The starting design was an 89-residue minibinder that sat against a glutathione S-transferase from Pseudomonadota, touching it with helices 1, 3 and 4.

Target sequence: MMNLYSGTICPFSHRCRIVLYEKGMDFQVIDVDMFNKPEDLAVINPHNRVPVLVERDLVLFEPNIINEYIDERFPHPQLMPADPIMRARARQLLLGMEREIFSCIEPIEKNLKTADRARQEIRDRLTEIVPIFSKQKFMLGEEFSMLDVAIAPLLWRLDYYEIDLSGRSFAPLMKYAERIFSRQGFIDALTPSEKAMRR

Starting design: SNFTPKERYEREVEQFRILYKMFRKFRKKYPNPTKEQLLDFLRDYIKELRKNGFTKEEIVAILYAVLQHFVENGLEVDPEFFEFVEEQR

Computed backbone of the complex, before any changes:
């Protein structure tokens, strides 16, 4: 039995929930908050962070490591490229997005002095990827992949993070986001608190 | 008590929508709020929930979720907040 320890509004936990629901295999999501922190989670995860995947003796943290394990464990639908060269390129793109886009989330969530700069940085990086979606359905082409999984929680949270992407030039990005949001695996992965973030 | 599972879900989503709307305005007004300002926010949120038909029992459970939201948004929560919530029972 796979157990995902997950934060109910955590965008990084949200990635792992998406993969589990897209795969549709036997798993449990265990919500972690300040009132429900199992003692054994603190022992096995000394950084006290979510997401954490636990399966018998296996303990995994880091959302992209967790998600690659799940993809290898349950290969259908396949979310990482099978081809080694393309898989390496996908990993390299994920690393770039972590460094340049997703690193900007914490200043916004913590309301740091740099929060507005972080919002602008995300806006600039999203502006750069808009043209991709005039040519293809998803980040790596015509198939939903781990790149889409990684960015989807951010796209869901644009209003919640007050990242303003108003304007016709973002229409291809917004249509892309709606393609993800309409997937049953994505819908099933939302917590009530995340559902409240949009509309 | 006589809510269906679907109605309970919708009420849970609704209380978070109210929270996010109010907290956004609050955080713009008070980027680094004092404890007293946070307690006043809780009082205002309770009033809004009552206007929207939430029961006293529902509100107590909801207030614990608000304390979690404070922590997730980088605010400190000390024992006085838990005492405040328990006083609403």
């Amino acid at each position: 039995m796979m157990n995902l320890y997950s934060g109910t509004i955590c965008p990084f936990s949200h990635r792992c929930r998406i993969v589990l629901y897209e795969k549709g295999m036997d798993f449990q999501v265990i919500d972690v908050d300040m009132f429900n922190k199992p003692e054994d989670l603190a022992v096995i995860n000394p950084h006290n962070r979510v997401p954490v995947l636990v399966e018998r003796d296996l303990v995994l943290f880091e959302p992209n490591i967790i998600n690659e394990y799940i993809d290898e464990r349950f290969p259908h639908p396949q979310l990482m490229p099978a081809d080694p060269i393309m898989r390496a390129r996908a990993r390299q793109l994920l690393l770039g997005m972590e460094r340049e886009i997703f690193s900007c989330i914490e200043p916004i969530e913590k309301n740091l002095k740099t929060a507005d700069r972080a919002r602008q940085e995300i806006r600039d990086r999203l502006t750069e990827i808009v043209p991709i979606f005039s040519k293809q359905k998803f980040m790596l082409g015509e198939e939903f992949s781990m790149l889409d999984v990684a960015i989807a929680p951010l796209l869901w949270r644009l209003d919640y993070y007050e990242i303003d992407l108003s304007g016709r030039s973002f229409a291809p990005l917004m249509k892309y986001a709606e393609r993800i949001f309409s997937r049953q695996g994505f819908i099933d992965a939302l917590t009530p608190s995340e559902k409240a973030m949009r509309r | 008590s006589n809510f269906t599972p679907k109605e309970r879900y919708e009420r849970e989503v609704e209380q978070f929508r109210i929270l996010y709307k109010m907290f956004r305005k609050f955080r713009k007004k008070y980027p680094n709020p004092t404890k007293e300002q946070l307690l006043d926010f809780l009082r205002d949120y309770i009033k809004e929930l009552r206007k929207n038909g939430f029961t006293k029992e529902e509100i107590v459970a909801i207030l614990y979720a608000v304390l979690q939201h404070f922590v997730e948004n980088g605010l400190e929560v000390d024992p006085e907040f838990f005492e405040f919530v328990e006083e609403q029972r």

Binder helix 1 lay along the target's helical stretch from P192 to M197 and formed salt bridges with target D159 and E162. Helices 3 and 4 gathered around the target loop residues M34 and F35, and helix 3 also reached target I9 and Y160. All structures and outcomes here were computed rather than measured, with each effect judged by comparing predicted interfaces.

## Design 1: F16H

Once F16H was made, the binder was predicted to grip the target far more loosely than the starting design did. In helix 1, F16 had rested against target S193. The histidine instead touched and hydrogen-bonded to target Y160, and the binder took a different pose. A smaller, more polar ring may have been unable to support the original arrangement. The starting design remained the running best.

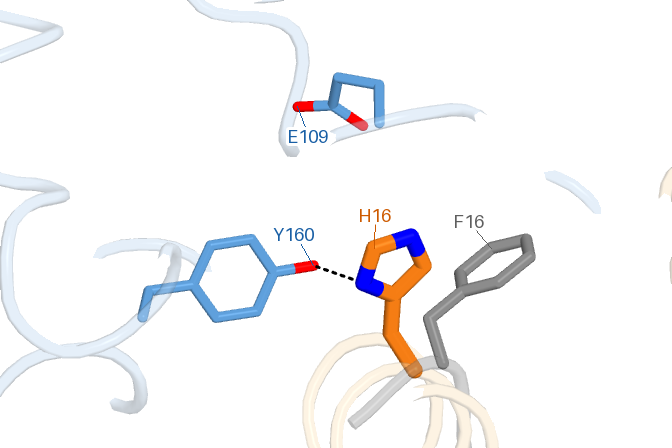
F16H near target E109 and Y160, with the old binder laid onto the new pose, the old side chain gray, the new one orange and target residues blue. Dashes in these pictures mark polar contacts in a single prediction; the description keeps to bonds found in a majority of the models.

## Design 2: K28W

The modelled grip of the K28W variant neither tightened nor loosened appreciably. K28, in helix 1, had formed a salt bridge with target E162, whereas the tryptophan lay against that glutamate and hydrogen-bonded to it. One interaction apparently made up for the other, and the substitution was not kept.

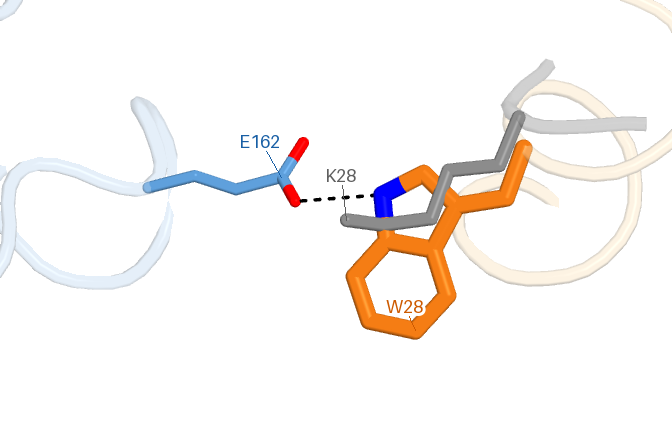
K28W beside target E162.

## Design 3: Y20F

As I read the prediction, Y20F was a non-event for binding. Phenylalanine kept this helix 1 position in contact with target Y160, S193, A196 and M197, but gave up the hydrogen bond to the S193 backbone. Binder R17 also lost touch with target R199, and binder Q68 lost its hydrogen bond to the target M34 backbone. The hydroxyl seemed dispensable, though Y20 stayed.

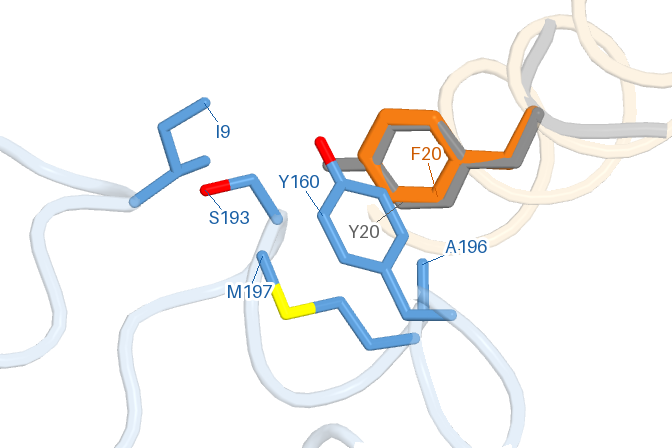
Y20F among target I9, Y160, S193, A196 and M197.

## Design 4: F82I

As a result of F82I, predicted affinity increased. In helix 4, F82 had touched target M34 and F35. Isoleucine touched only F35, while binder loop residue V77 now met M34, and binder R17 lost its contact with target R199. A more compact hydrophobic side chain may have let the binder settle better around this greasy loop. The F82I design became the running best.

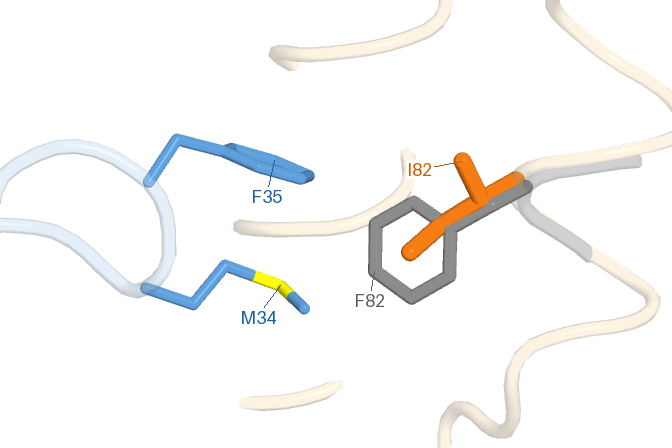
F82I beside target M34 and F35.

## Design 5: R17L

With R17L in place, the binder was expected to hold the target far more loosely than the running best did. R17, in helix 1, had leaned on target A196, but the variant could not be placed reliably, so its contacts offered no explanation. Perhaps this spot needed a long side chain with a polar tip. R17 was retained.

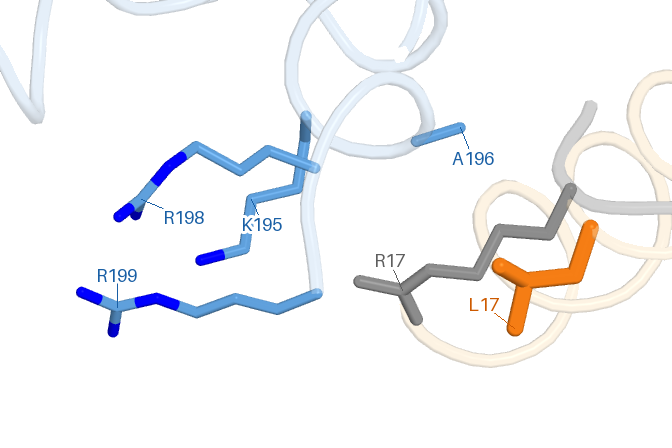
R17L near target K195, A196, R198 and R199, with the variant laid onto the earlier design's pose.

## Design 6: E72Y

The computed grip of the E72Y variant tightened. Both side chains reached from helix 3 to target I9, but an aromatic ring plausibly suited that hydrophobic residue better than a carboxylate did. Elsewhere, the backbone of binder V71 gained a hydrogen bond to target K110, and binder H69 went from resting against target Y160 to hydrogen-bonding with it. E72Y joined F82I in the running best.

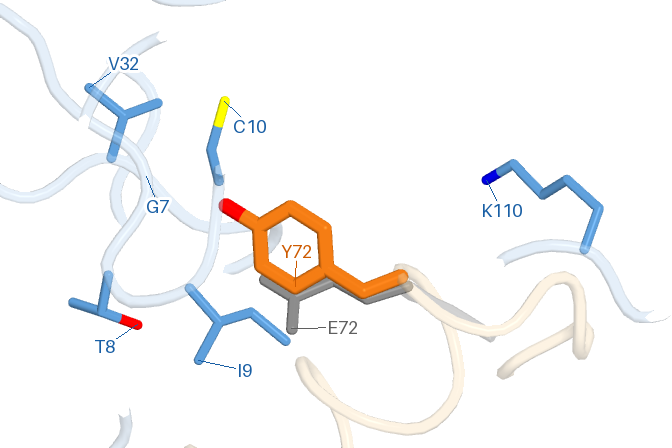
E72Y with target G7 to C10, V32 and K110.

## Design 7: F16Y

To my eye, F16Y made no real difference to predicted binding. Either ring lay against target P192 and S193, while binder H69 traded its hydrogen bond with target Y160 for simple contact. Set beside F16H, this suggested that the position suited a six-membered aromatic ring, with or without a hydroxyl. The running best kept F16.

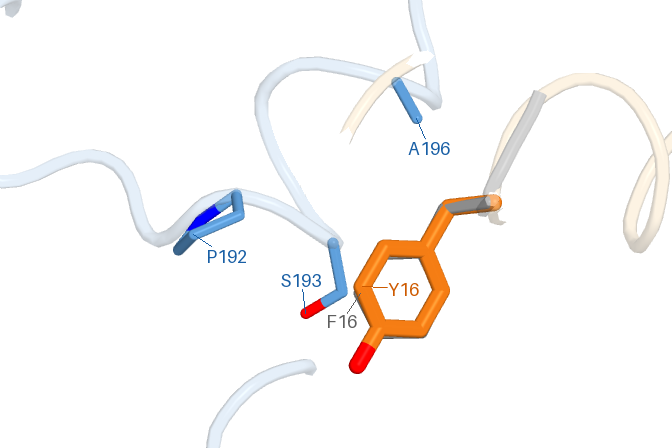
F16Y near target P192, S193 and A196.

## Design 8: H69F

Following H69F, computed affinity held about level. The helix 3 histidine had hydrogen-bonded to target Y160, and phenylalanine nestled against the same tyrosine. Nonpolar contact probably compensated for the lost bond, so the binder had more than one way of meeting Y160. The substitution was not carried forward.

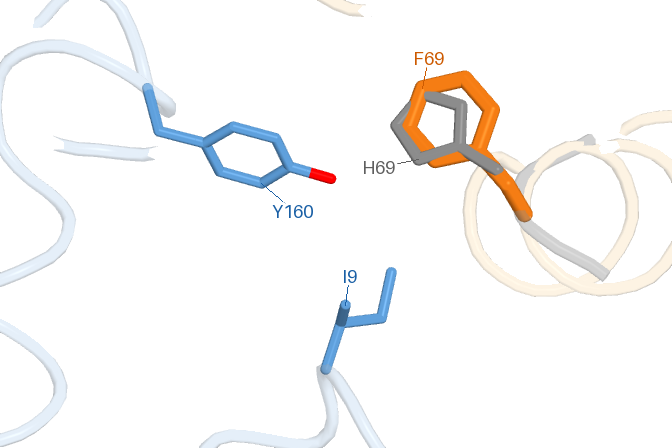
H69F with target I9 and Y160.

## Design 9: Y72K

Once Y72K was made, the modelled binder gripped more loosely than the running best. Lysine still touched target I9 and added a salt bridge with target E109. However, binder F16 lost contact with target P192, and binder H69 touched target Y160 without its hydrogen bond. The new charge pair apparently could not replace what the ring had offered beside I9, and Y72 stayed.

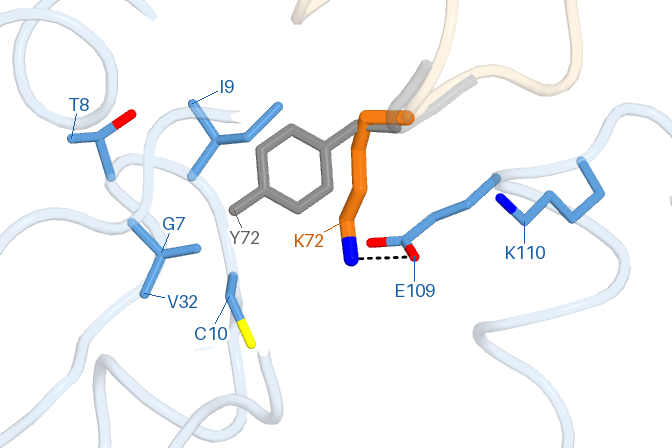
Y72K with target G7 to C10, V32, E109 and K110.

## Design 10: Y9E

The predicted grip of the Y9E variant stayed much the same. Y9, early in helix 1, had lain against target P192 and K195. Glutamate kept the proline contact and formed a salt bridge with the lysine, which seemed an even exchange for the ring. The running best was unchanged.

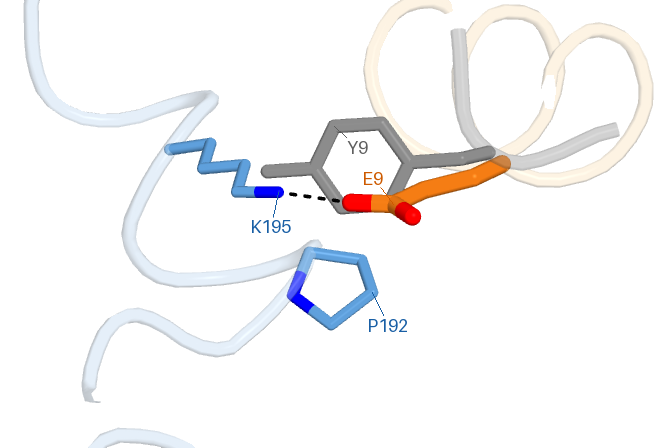
Y9E beside target P192 and K195.

## Design 11: I82L

The way I saw it, I82L was neither a gain nor a loss for computed binding. Leucine met target F35 as isoleucine had, although binder Q68 lost its hydrogen bond to the target M34 backbone. Size and hydrophobicity seemed to matter more here than where the side chain branched. I82 was kept.

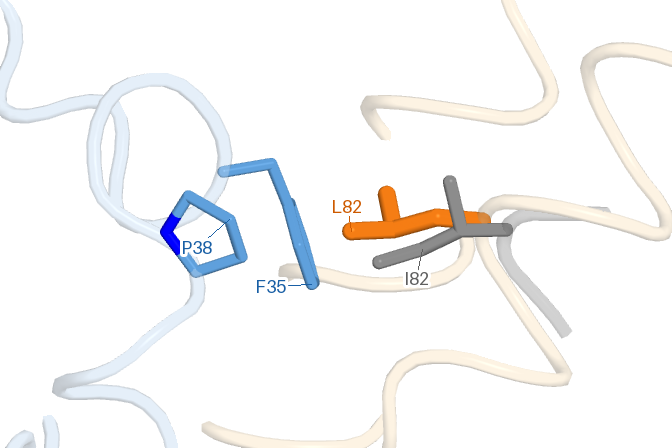
I82L near target F35 and P38.

## Design 12: I82D

As a result of I82D, predicted affinity decreased sharply. Isoleucine had sat against target F35, whereas the aspartate variant yielded no dependable binding arrangement. A likely reason was the cost of pulling a charged group out of water to face a nonpolar ring. The substitution was dropped.

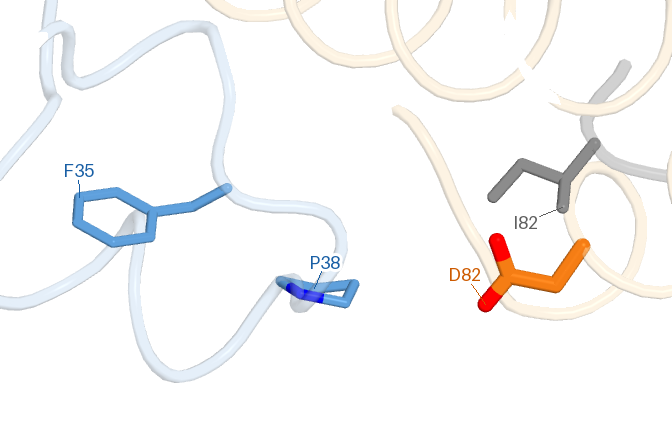
I82D near target F35 and P38.

## Design 13: Y20L

After Y20L, the binder was predicted to grip far more loosely than the running best. Leucine still reached target Y160 and M197, but lost S193 and A196, including the backbone hydrogen bond. Binder F16 shifted from target P192 to A196, and binder H69 exchanged its hydrogen bond to target Y160 for plain contact. Since phenylalanine had been tolerated, the missing ring was a likelier cause than the missing hydroxyl. Y20 remained.

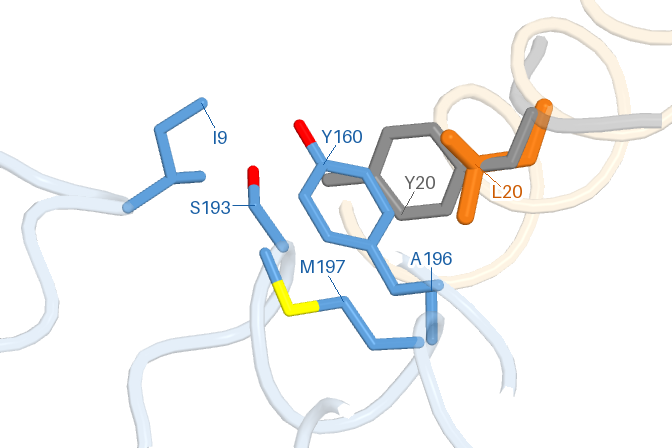
Y20L among target I9, Y160, S193, A196 and M197.

## Design 14: G74W

The modelled grip of the G74W variant loosened greatly. G74, in a binder loop, had only grazed target E109 and K110. Tryptophan reached target N111, but the hydrogen bonds from binder Q68 to target M34 and from binder V71 to target K110 disappeared, while binder H69 picked up target I9. The added bulk, or the loss of glycine's backbone freedom, may have disturbed neighboring helix 3. G74 was retained.

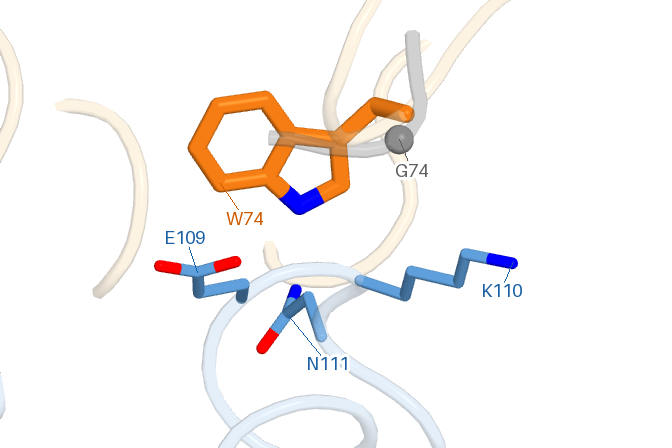
G74W beside target E109, K110 and N111.

## Design 15: Y9F

On my reading, Y9F was a loss for predicted binding. Phenylalanine kept target P192 and K195 and added T191, yet binder V71 lost target M34, and binder H69 merely touched target Y160 instead of hydrogen-bonding to it. Because glutamate had been tolerated, a polar group near K195 may have been useful, though the contacts did not establish this. Y9 stayed.

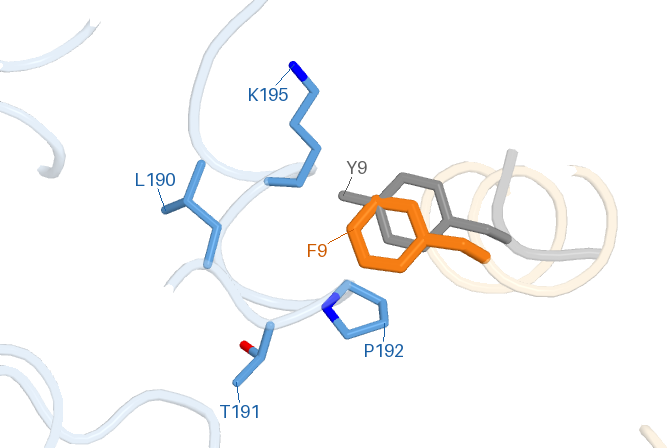
Y9F with target L190, T191, P192 and K195.

## The final design and what the target favored

The best design overall carried F82I and E72Y, and it was predicted to bind far better than the start, with a confidently modelled interface.

Final design: SNFTPKERYEREVEQFRILYKMFRKFRKKYPNPTKEQLLDFLRDYIKELRKNGFTKEEIVAILYAVLQHFVYNGLEVDPEFIEFVEEQR

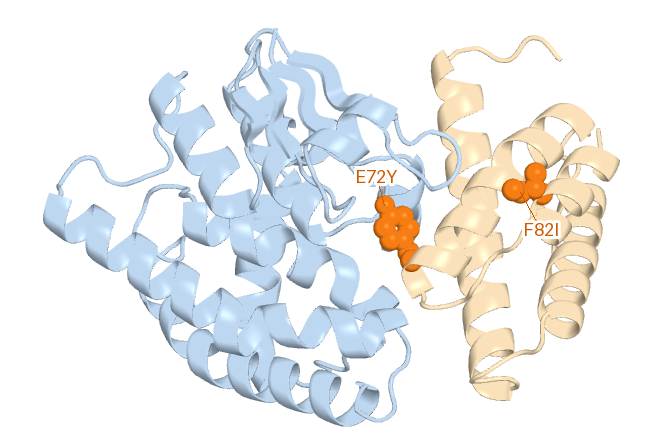
The whole final complex, with the target pale blue, the binder pale orange and the side chains changed by E72Y and F82I as orange spheres.

Along binder helix 1, the predictions favored phenylalanine or tyrosine at positions 16 and 20, facing the target's P192 to M197 stretch and Y160. They also favored keeping arginine at 17 and a polar-tipped side chain, tyrosine or glutamate, at 9. Against the target's hydrophobic loop residues, they preferred tyrosine at binder position 72, beside I9, and isoleucine or leucine at 82, beside F35. Binder positions 28 and 69 were more forgiving, accepting tryptophan and phenylalanine respectively.

The binder choices to avoid were histidine at 16, leucine at 17 or 20, phenylalanine at 9, and a bulky replacement for the loop glycine at 74. The predictions also disfavored charge beside the target's hydrophobic loop residues, whether glutamate or lysine at binder position 72 or, above all, aspartate at 82.